# Antibody variants against the ribosomal silencing factor RsfS

Target, ribosomal silencing factor RsfS from Pseudomonadota: MNTDQITAAVVEAIEDIKGQDIVVLDVSAQSSLFERMVIASADSTRQTKAIAHNVQEKLKEAGIPDQGIEGLASGEWVLLDLGSVIVHVMQPAVRQYYNLEALWSAAADQRSRRQSEA

Starting antibody Fv: VH: QVQLVQSGAEVKKPGSSVKVSCKASGGSSSSYSISWVRQAPGQGLEYLGEVIELINYTNYNKKFKGRVTITADKSTSTAYMELSSLRSEDTAVYYCARGKAYVPDDDDEREYWGQGTMVTVSS VL: DVVMTQSPLSLPVTLGQPASISCRSSQSLVNSSGTNYLNWFQQRPGQSPRRLIYKASNRESGVPDRFSGSGSGTDFTLKISRVEAEDVGVYYCMQTFYAPRTFGQGTKLEIK

Computed backbone of the complex, before any changes:
Amino acid sequence: MNTDQITAAVVEAIEDIKGQDIVVLDVSAQSSLFERMVIASADSTRQTKAIAHNVQEKLKEAGIPDQGIEGLASGEWVLLDLGSVIVHVMQPAVRQYYNLEALWSAAADQRSRRQSEA
Amino acid sequence: QVQLVQSGAEVKKPGSSVKVSCKASGGSSSSYSISWVRQAPGQGLEYLGEVIELINYTNYNKKFKGRVTITADKSTSTAYMELSSLRSEDTAVYYCARGKAYVPDDDDEREYWGQGTMVTVSS
Amino acid sequence: DVVMTQSPLSLPVTLGQPASISCRSSQSLVNSSGTNYLNWFQQRPGQSPRRLIYKASNRESGVPDRFSGSGSGTDFTLKISRVEAEDVGVYYCMQTFYAPRTFGQGTKLEIK
């Protein structure tokens, strides 16, 4: 699977568990380590963990095992490393604090969804 | 037990730069937040910013107007803080701290602090 | 930036007596799940700071149980049930809800 296919599978797996405010950022111009960042929110630590587990399982079934998962104990911010795609599932307060979207220029990175469609 | 060991004291002239290192022993720092805090003599604590090297996250206190650069090197478990265009009011002890951006699968929730690095800006 | 205001700034206490330090935030630090993003730190003379309390009320590993944190939203308190000689130092609250993280001014605890 290429990066675009991995990203689509991740988004679908997040949606399966009702993940909210899903954002895909194209970070390939700013990082040589990975190409996409997927950010989603959950209102509870249980839901955060459930989303992260579903992404992990769905991608494993599709032949893309993760290279690591962090933050499962607390569930406030779970990071899943899929190589070219990094997945963040965050409680809204944690997401607001780190504001990864502003760091990566939301307008330019919304291109991974909106501008590529136009 | 994790320890953070910082580089030694420095004396700098106004207008120059200083780069302070912070090396984690006993573990990797790439997936944690490494933050920097300073304390001028007789004053309180002031947050400078943080880095999470794994995801290229950085955050800087805007009070420093772009004079602060915080980086990390995963291969050496070392974080760096560089402060440019030094002024006399930048004289302080600079601390690194390892905090959790996200919790690992063990219950090690402790925050670790370096010993501090005195930076003196004097003409 | 979020302003953190500590009270008192100087706290002389008799050994064995309780101590209480207040911290007020200019903005609410509680999220929708009830988590408060407020930490307490101790800095003994000549030493690096150490975290005592995280998320308003959780003691760091190795911190004596005479230290407790409470409060929610904008008003927080650190209590020491029985002050000991090693408790001398400066205590800081810090919010971690809004970037940048901000400290209170500090409360200097002294034995009188």
């Amino acid at each position: 699977m290429n990066t675009d296919q991995i990203t689509a599978a991740v988004v679908e797996a997040i949606e399966d568990i009702k993940g909210q405010d899903i954002v895909v950022l194209d970070v390939s111009a700013q990082s040589s380590l990975f190409e996409r960042m997927v950010i989603a929110s959950a209102d509870s630590t249980r839901q955060t963990k459930a989303i992260a587990h579903n992404v992990q399982e769905k991608l494993k079934e599709a032949g893309i095992p993760d290279q690591g998962i962090e933050g499962l104990a607390s569930g406030e911010w779970v990071l899943l490393d899929l190589g070219s795609v990094i997945v963040h599932v965050m409680q809204p307060a944690v997401r607001q604090y780190y504001n990864l979207e502003a760091l990566w220029s939301a307008a330019a990175d919304q291109r991974s969804r909106r501008q590529s469609e136009a | 037990q994790v320890q953070l060991v910082q580089s030694g004291a420095e004396v700098k002239k106004p207008g120059s730069s200083v780069k302070v290192s912070c090396k984690a022993s006993g573990g990797s720092s790439s997936s944690y937040s490494i933050s920097w805090v300073r304390q001028a003599p007789g004053q309180g604590l002031e947050y400078l910013g943080e880095v999470i090297e794994l995801i290229n996250y950085t955050n800087y206190n805007k009070k420093f107007k772009g004079r602060v650069t915080i980086t990390a090197d995963k291969s050496t478990s070392t974080a760096y803080m560089e402060l440019s265009s030094l002024r006399s009011e930048d004289t302080a002890v600079y601390y690194c701290a390892r905090g959790k951006a996200y919790v690992p699968d063990d219950d090690d929730e402790r925050e670790y602090w370096g010993q501090g690095t005195m930076v003196t800006v004097s003409s | 930036d979020v302003v953190m205001t500590q009270s008192p700034l100087s706290l002389p206490v008799t050994l064995g007596q309780p101590a209480s330090i207040s911290c007020r935030s200019s903005q609410s630090l509680v999220n929708s799940s009830g988590t408060n993003y407020l930490n307490w730190f101790q800095q003994r003379p000549g030493q690096s700071p150490r975290r005592l309390i995280y998320k308003a009320s959780n003691r760091e590993s190795g911190v004596p149980d005479r230290f407790s944190g409470s409060g929610s939203g904008t008003d927080f308190t650190l209590k020491i049930s029985r002050v000991e000689a090693e408790d001398v130092g400066v205590y800081y609250c810090m919010q971690t809800f809004y970037a940048p993280r901000t400290f209170g001014q500090g409360t200097k605890l002294e034995i009188k």

The site on RsfS combined a helical region, bearing Ala93, Val94, Tyr97, Tyr98, Leu100 and Leu103, with strands bearing Glu70, Trp77, Leu79 and His88. Beside them lay a loop running from Gly71 to Glu76. In the starting design, the second and third complementarity-determining regions of VH (CDR-H2 and CDR-H3) met around target Trp77, while VL lay mainly against the helical region and formed a salt bridge from its Lys55 to target Glu76.

Residues are numbered sequentially along each chain, without an antibody numbering scheme. All structures and binding effects described here were predicted by computation, and none is an experimental finding.

## VH Y102L and VL Y98H

The first mutant combined VH Y102L with VL Y98H. VH Tyr102, in CDR-H3, had rested against target Glu70 and Trp77, while VL Tyr98 had only grazed target Gln96 and Tyr97. The pair was predicted to weaken binding, and the starting design remained the running best. No reliable bound structure emerged, so contacts could not explain the loss.

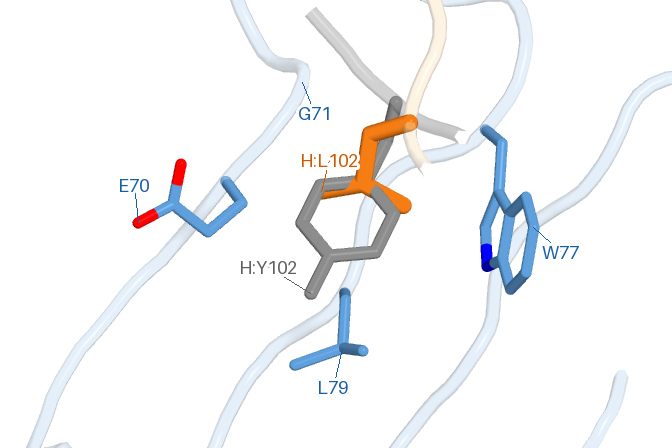
VH Y102L is shown with the old side chain in gray, the new one in orange, and target Glu70, Gly71, Trp77 and Leu79 in blue. In every panel, a dashed line is a polar contact in that particular model; some don't hold up in repeat predictions, and the text doesn't count them.

## VH S33E and Y102P

VH S33E changed a CDR-H1 serine that had no lasting contact, and VH Y102P removed the ring lying against target Glu70 and Trp77. The calculation favored this mutant, which became the running best. VH Glu33 and VL Arg101 both gained hydrogen bonds to target Tyr98, and VH Pro102 lay against target Trp77, although VH Ala101 no longer did. The carboxylate may have given the target's phenolic hydroxyl a good partner while proline stiffened CDR-H3, but their contributions were not separated.

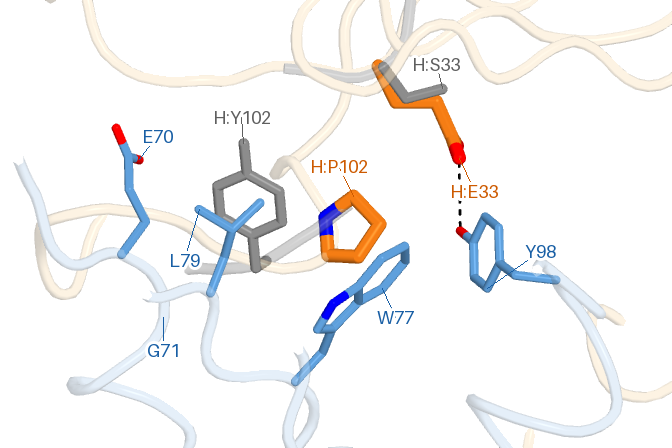
VH Y102P and S33E are shown with target Glu70, Gly71, Trp77, Leu79 and Tyr98.

## VH Y57E

VH Y57E replaced a CDR-H2 tyrosine nestled among target Tyr98, Leu100 and Leu103. It was predicted to weaken binding greatly and was dropped. The mutant could not be placed on the target with confidence. A plausible cause was the cost of stripping water from a carboxylate beside largely nonpolar side chains.

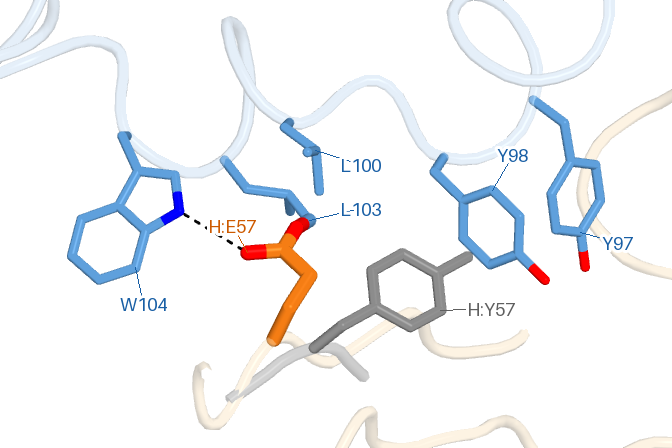
VH Y57E is shown with target Tyr97, Tyr98, Leu100, Leu103 and Trp104.

## VL N31S

In CDR-L1, VL N31S shortened a side chain that had leaned on target Ala93. This mutation was predicted to strengthen binding and joined the running best. VL Ser31 only brushed the same alanine, so added contact did not account for the gain. A smaller polar group may simply have been easier to accommodate beside the helix.

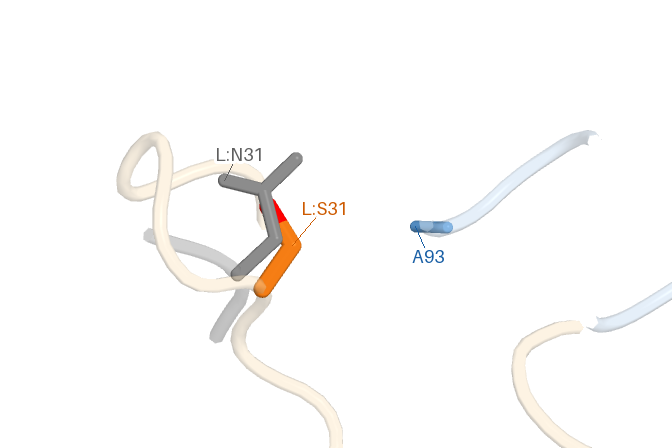
VL N31S is shown beside target Ala93.

## VH E33V and VL Y98H

VH E33V replaced the glutamate hydrogen-bonded to target Tyr98, and VL Y98H altered a ring in marginal contact with target Gln96 and Tyr97. The combination was strongly disfavored by the calculation and was not kept. VH Val33 found no stable partner, and VL His98 just reached target Tyr97. The lost hydrogen bond was a likely cause, although VL Y98H had now appeared in two disfavored pairs and may have shared responsibility.

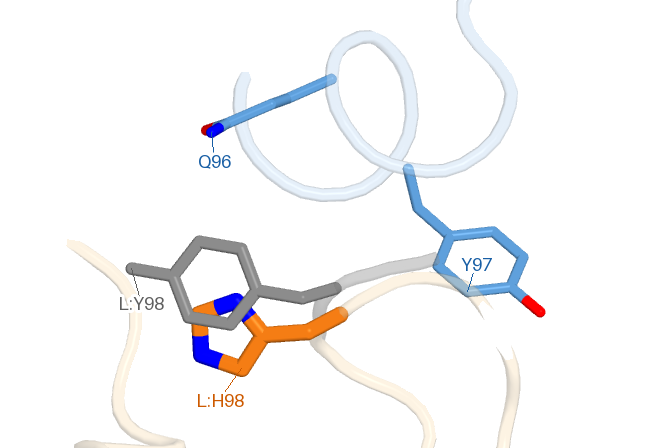
VL Y98H is shown with target Gln96 and Tyr97.

## VH V103I

VH V103I enlarged a CDR-H3 residue that had made no consistent contact. Predicted binding was essentially unchanged, and the running best stood. VH Ile103 reached target Glu70 and Trp77, while VH Pro102 traded contacts with target Glu70 and Leu79 for one with target Tyr98. VL Tyr37 also left target Val94. Packing appeared to have been redistributed without net benefit.

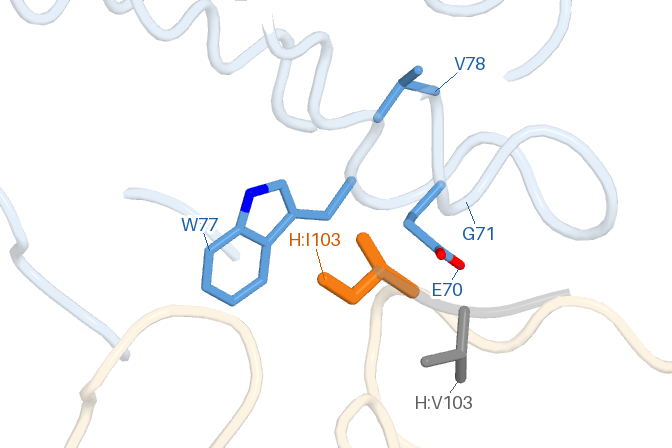
VH V103I is shown with target Glu70, Gly71, Trp77 and Val78.

## VH I55M

VH Ile55, in CDR-H2, sat against target Trp77 and His88 before the mutation I55M. The calculation disfavored the change, so isoleucine stayed. Methionine touched target Trp77 and Leu79 but not His88, and VH Pro102 lost its contacts with target Glu70 and Leu79. A long, flexible chain probably fitted this strand surface less well than a compact, branched one.

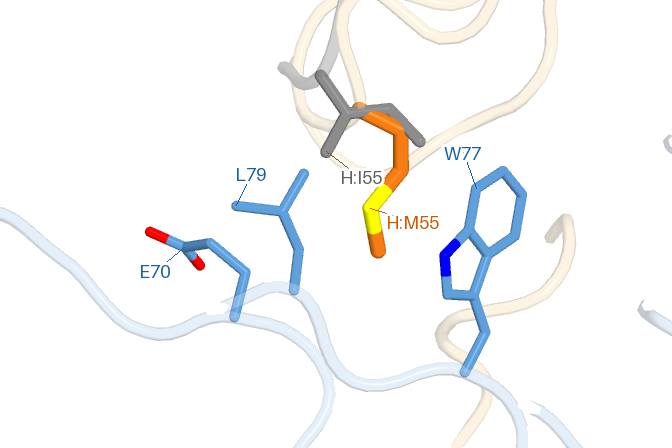
VH I55M is shown with target Glu70, Trp77 and Leu79, with the old binder superimposed on the new pose.

## VH I55T

VH I55T put a smaller, hydroxyl-bearing residue in place of the same isoleucine, next to target Trp77 and His88. Binding was predicted to weaken sharply, and the mutant was set aside. VH Thr55 only skimmed target Leu79 and His88, and the contacts of VH Pro102 shifted as well. Since threonine preserved the branching, the result suggested that this position also needed nonpolar character.

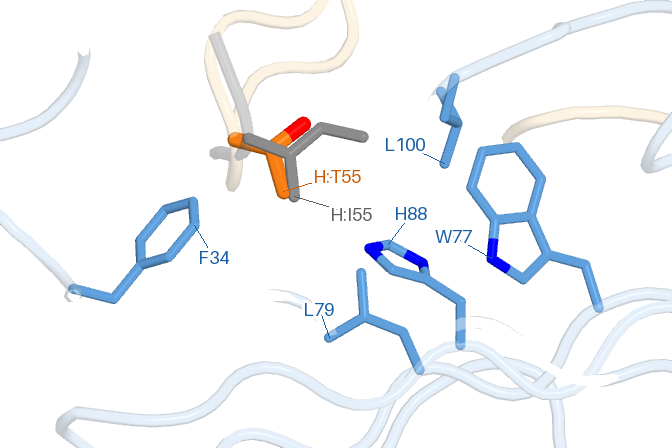
VH I55T is shown with target Phe34, Trp77, Leu79, His88 and Leu100.

## VH D105H

VH D105H exchanged a CDR-H3 aspartate that had only a glancing contact with target Ser74. The calculation showed no clear preference, and aspartate was retained. Histidine made no persistent contact, so in this version of the loop there seemed to be little to lose or gain.

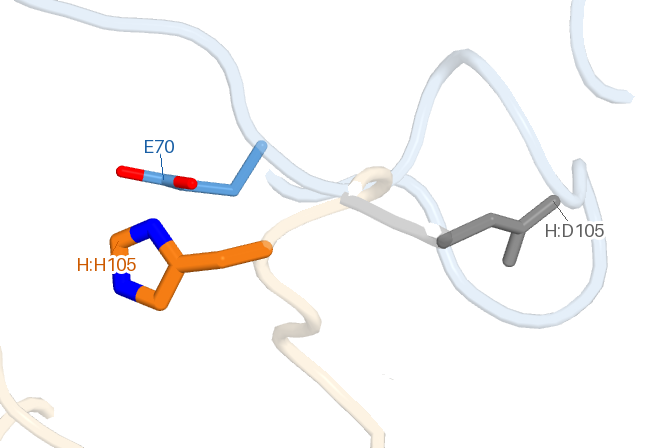
VH D105H is shown with target Glu70, with the old binder superimposed on the new pose.

## VH S30G and Y57D

VH S30G changed a CDR-H1 serine without a regular partner, while VH Y57D replaced the ring against target Tyr98, Leu100 and Leu103. Together they were heavily disfavored by the calculation, and neither was kept. VH Gly30 grazed target Glu70. VH Asp57 still met both target leucines but lost target Tyr98. The resemblance to VH Y57E pointed to an acid on a hydrophobic patch as the problem, though a cost from glycine was not excluded.

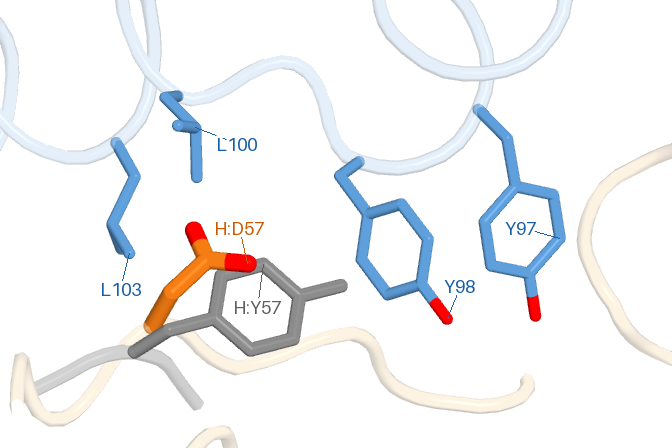
VH Y57D is shown with target Tyr97, Tyr98, Leu100 and Leu103.

## VH P104S and VL F97M

VH P104S replaced a CDR-H3 proline with no settled contact, and VL F97M replaced a CDR-L3 ring resting on target Ala93. This mutant was predicted to strengthen binding greatly and became the running best.

The new side chains made only light contact, VH Ser104 with target Glu70 and VL Met97 with target Ala93, Gln96 and Tyr97. Nearby, however, VH Val103 gained a backbone-to-backbone hydrogen bond with target Gly71. VH Pro102 exchanged target Glu70 and Leu79 for Val94 and Tyr98, and VH Ile55 left target His88. Removing the proline may have let CDR-H3 settle against the target loop, but neither mutation was tested alone.

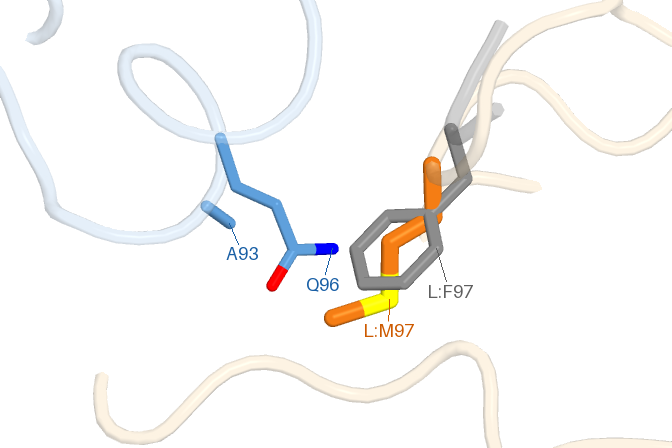
VL F97M is shown with target Ala93 and Gln96.

## VL A99Y

VL A99Y introduced a large ring where a CDR-L3 alanine had touched target Tyr97. It left predicted binding about the same and was not adopted. The tyrosine met the same target residue, while VL Arg101 lost its hydrogen bond to target Tyr98. Any benefit from the larger surface may have been offset by that loss.

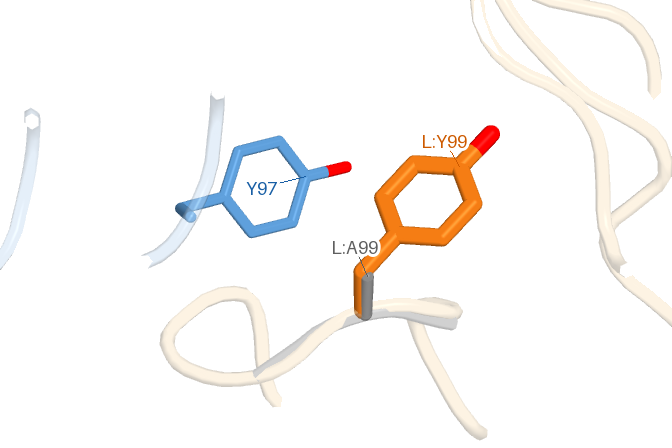
VL A99Y is shown beside target Tyr97.

## VH D105R and VL T96S

VH D105R was paired with VL T96S. In the running best, VH Asp105 now lay against target Glu70 and Gly71 and hydrogen-bonded to the backbone of target Gly71, Leu72 and Ala73. Its own backbone bonded to target Glu70, with the two negative charges close together. VL Thr96 scarcely reached target Tyr97.

The calculation strongly disfavored the pair, which was discarded. VH Arg105 formed a salt bridge with target Glu70 but lost the bonds to the loop backbone, while VL Ser96 kept its faint contact. Complementary charge apparently could not replace that network, although the VL mutation may also have contributed.

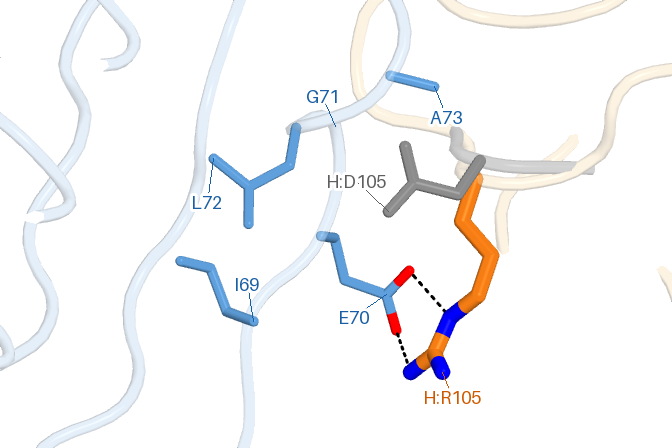
VH D105R is shown with target Ile69, Glu70, Gly71, Leu72 and Ala73.

## VH I55V and Y57V

VH I55V and Y57V shrank two CDR-H2 residues that by now contacted target Trp77 and Tyr98, respectively. Little change in binding was predicted, and the running best was kept. VH Val55 met target Trp77, Leu79 and His88, VH Val57 stayed against target Tyr98, and VH Leu54 gained contacts with target Glu70 and Leu79. At least in combination, smaller nonpolar residues seemed able to cover this surface.

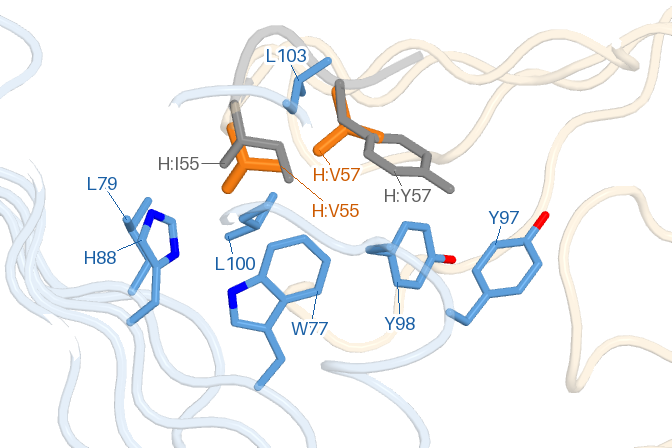
VH I55V and Y57V are shown with target residues including Trp77, Leu79, His88 and Tyr98.

## VH V103Y

VH V103Y enlarged the valine that touched target Trp77 and shared a backbone hydrogen bond with target Gly71. The mutant was neither favored nor disfavored by the calculation, so valine stayed. Tyrosine preserved both interactions and reached target Leu79, but other contacts lapsed, including the bond from VH Asp105 to target Leu72. The gains and losses may have cancelled.

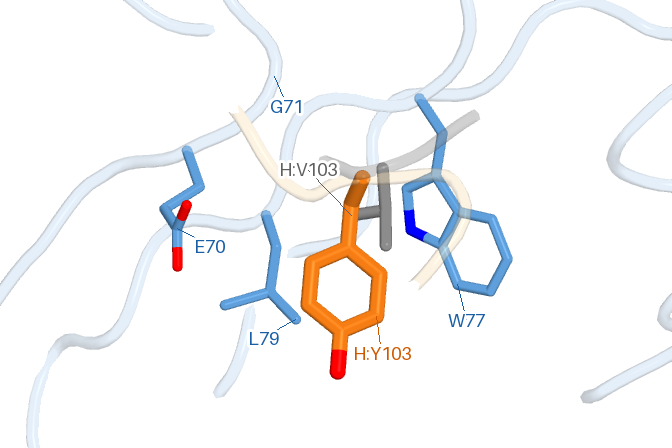
VH V103Y is shown with target Glu70, Gly71, Trp77 and Leu79.

## VH S31H and V103F

VH S31H altered a CDR-H1 serine at the fringe of target Glu70, and VH V103F replaced the valine engaging target Gly71 and Trp77. Predicted binding again held level, and neither mutation was carried forward. VH His31 remained peripheral, while VH Phe103 kept the valine's interactions and added target Leu79. This was consistent with position 103 acting largely through its backbone.

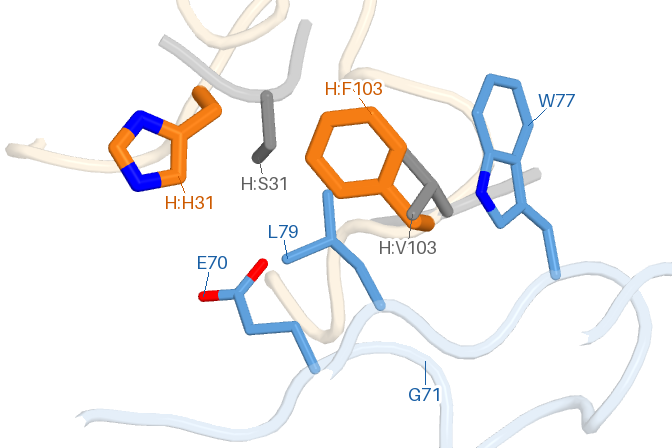
VH V103F and S31H are shown with target Glu70, Gly71, Trp77 and Leu79.

## VH E50F and D105N

VH E50F replaced a CDR-H2 glutamate that lay against target Tyr97 and hydrogen-bonded to it. VH D105N neutralized the aspartate engaging target Glu70 through Ala73. The pair was predicted to weaken binding greatly, leaving the running best in place.

VH Phe50 contacted target Tyr97 and Tyr98 without a hydrogen bond, and VL Arg101 lost its bond to target Tyr98. VH Asn105 bonded to target Glu70 and the backbone of target Ile69, Gly71 and Leu72. Depriving the target tyrosines of polar partners was a plausible cause, though weaker loop bonds from a neutral amide could also have mattered.

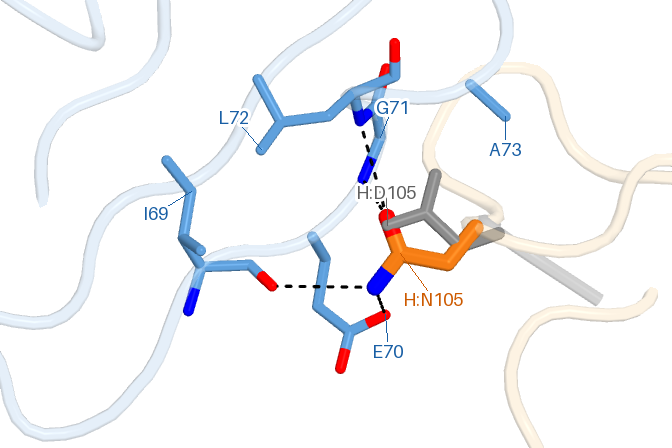
VH D105N is shown with target Ile69, Glu70, Gly71, Leu72 and Ala73.

## The final design and the preferences of the site

The best design overall carried VH S33E, Y102P and P104S with VL N31S and F97M. The calculation favored it over the start by a wide margin.

Final sequence: VH: QVQLVQSGAEVKKPGSSVKVSCKASGGSSSSYEISWVRQAPGQGLEYLGEVIELINYTNYNKKFKGRVTITADKSTSTAYMELSSLRSEDTAVYYCARGKAPVSDDDDEREYWGQGTMVTVSS VL: DVVMTQSPLSLPVTLGQPASISCRSSQSLVSSSGTNYLNWFQQRPGQSPRRLIYKASNRESGVPDRFSGSGSGTDFTLKISRVEAEDVGVYYCMQTMYAPRTFGQGTKLEIK

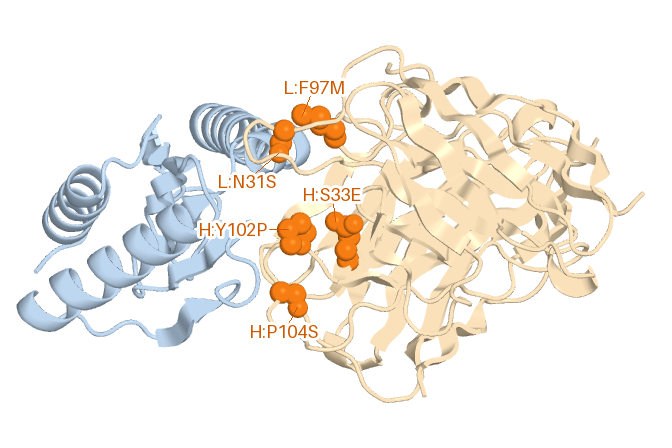
The whole final complex is shown with the target in pale blue, the binder in pale orange, and side chains that differ from the start as orange spheres.

The predictions favored polar partners for target Tyr97 and Tyr98, supplied by VH Glu50, VH Glu33 and VL Arg101. Around target Trp77 and Tyr98 they favored hydrophobic packing from VH Ile52, Ile55, Tyr57 and Pro102. VH position 55 suited a branched aliphatic residue, and valines at VH 55 and 57 were tolerated together. Along the target loop, the preferred design used the backbone of VH Val103 and the short carboxylate of VH Asp105. It also kept the salt bridge from VL Lys55 to target Glu76 and placed a small residue at VL 31.

The calculation disfavored acids at VH 57 and methionine or threonine at VH 55. It also disfavored pairs that included a nonpolar residue at VH 33 or 50, histidine at VL 98, or replacement of VH Asp105 once it had engaged the loop. Extra bulk at VH 103 or VL 99 brought no predicted gain. On this surface, the predictions favored satisfying the target's tyrosine hydroxyls and loop backbone while keeping charge off its hydrophobic patch.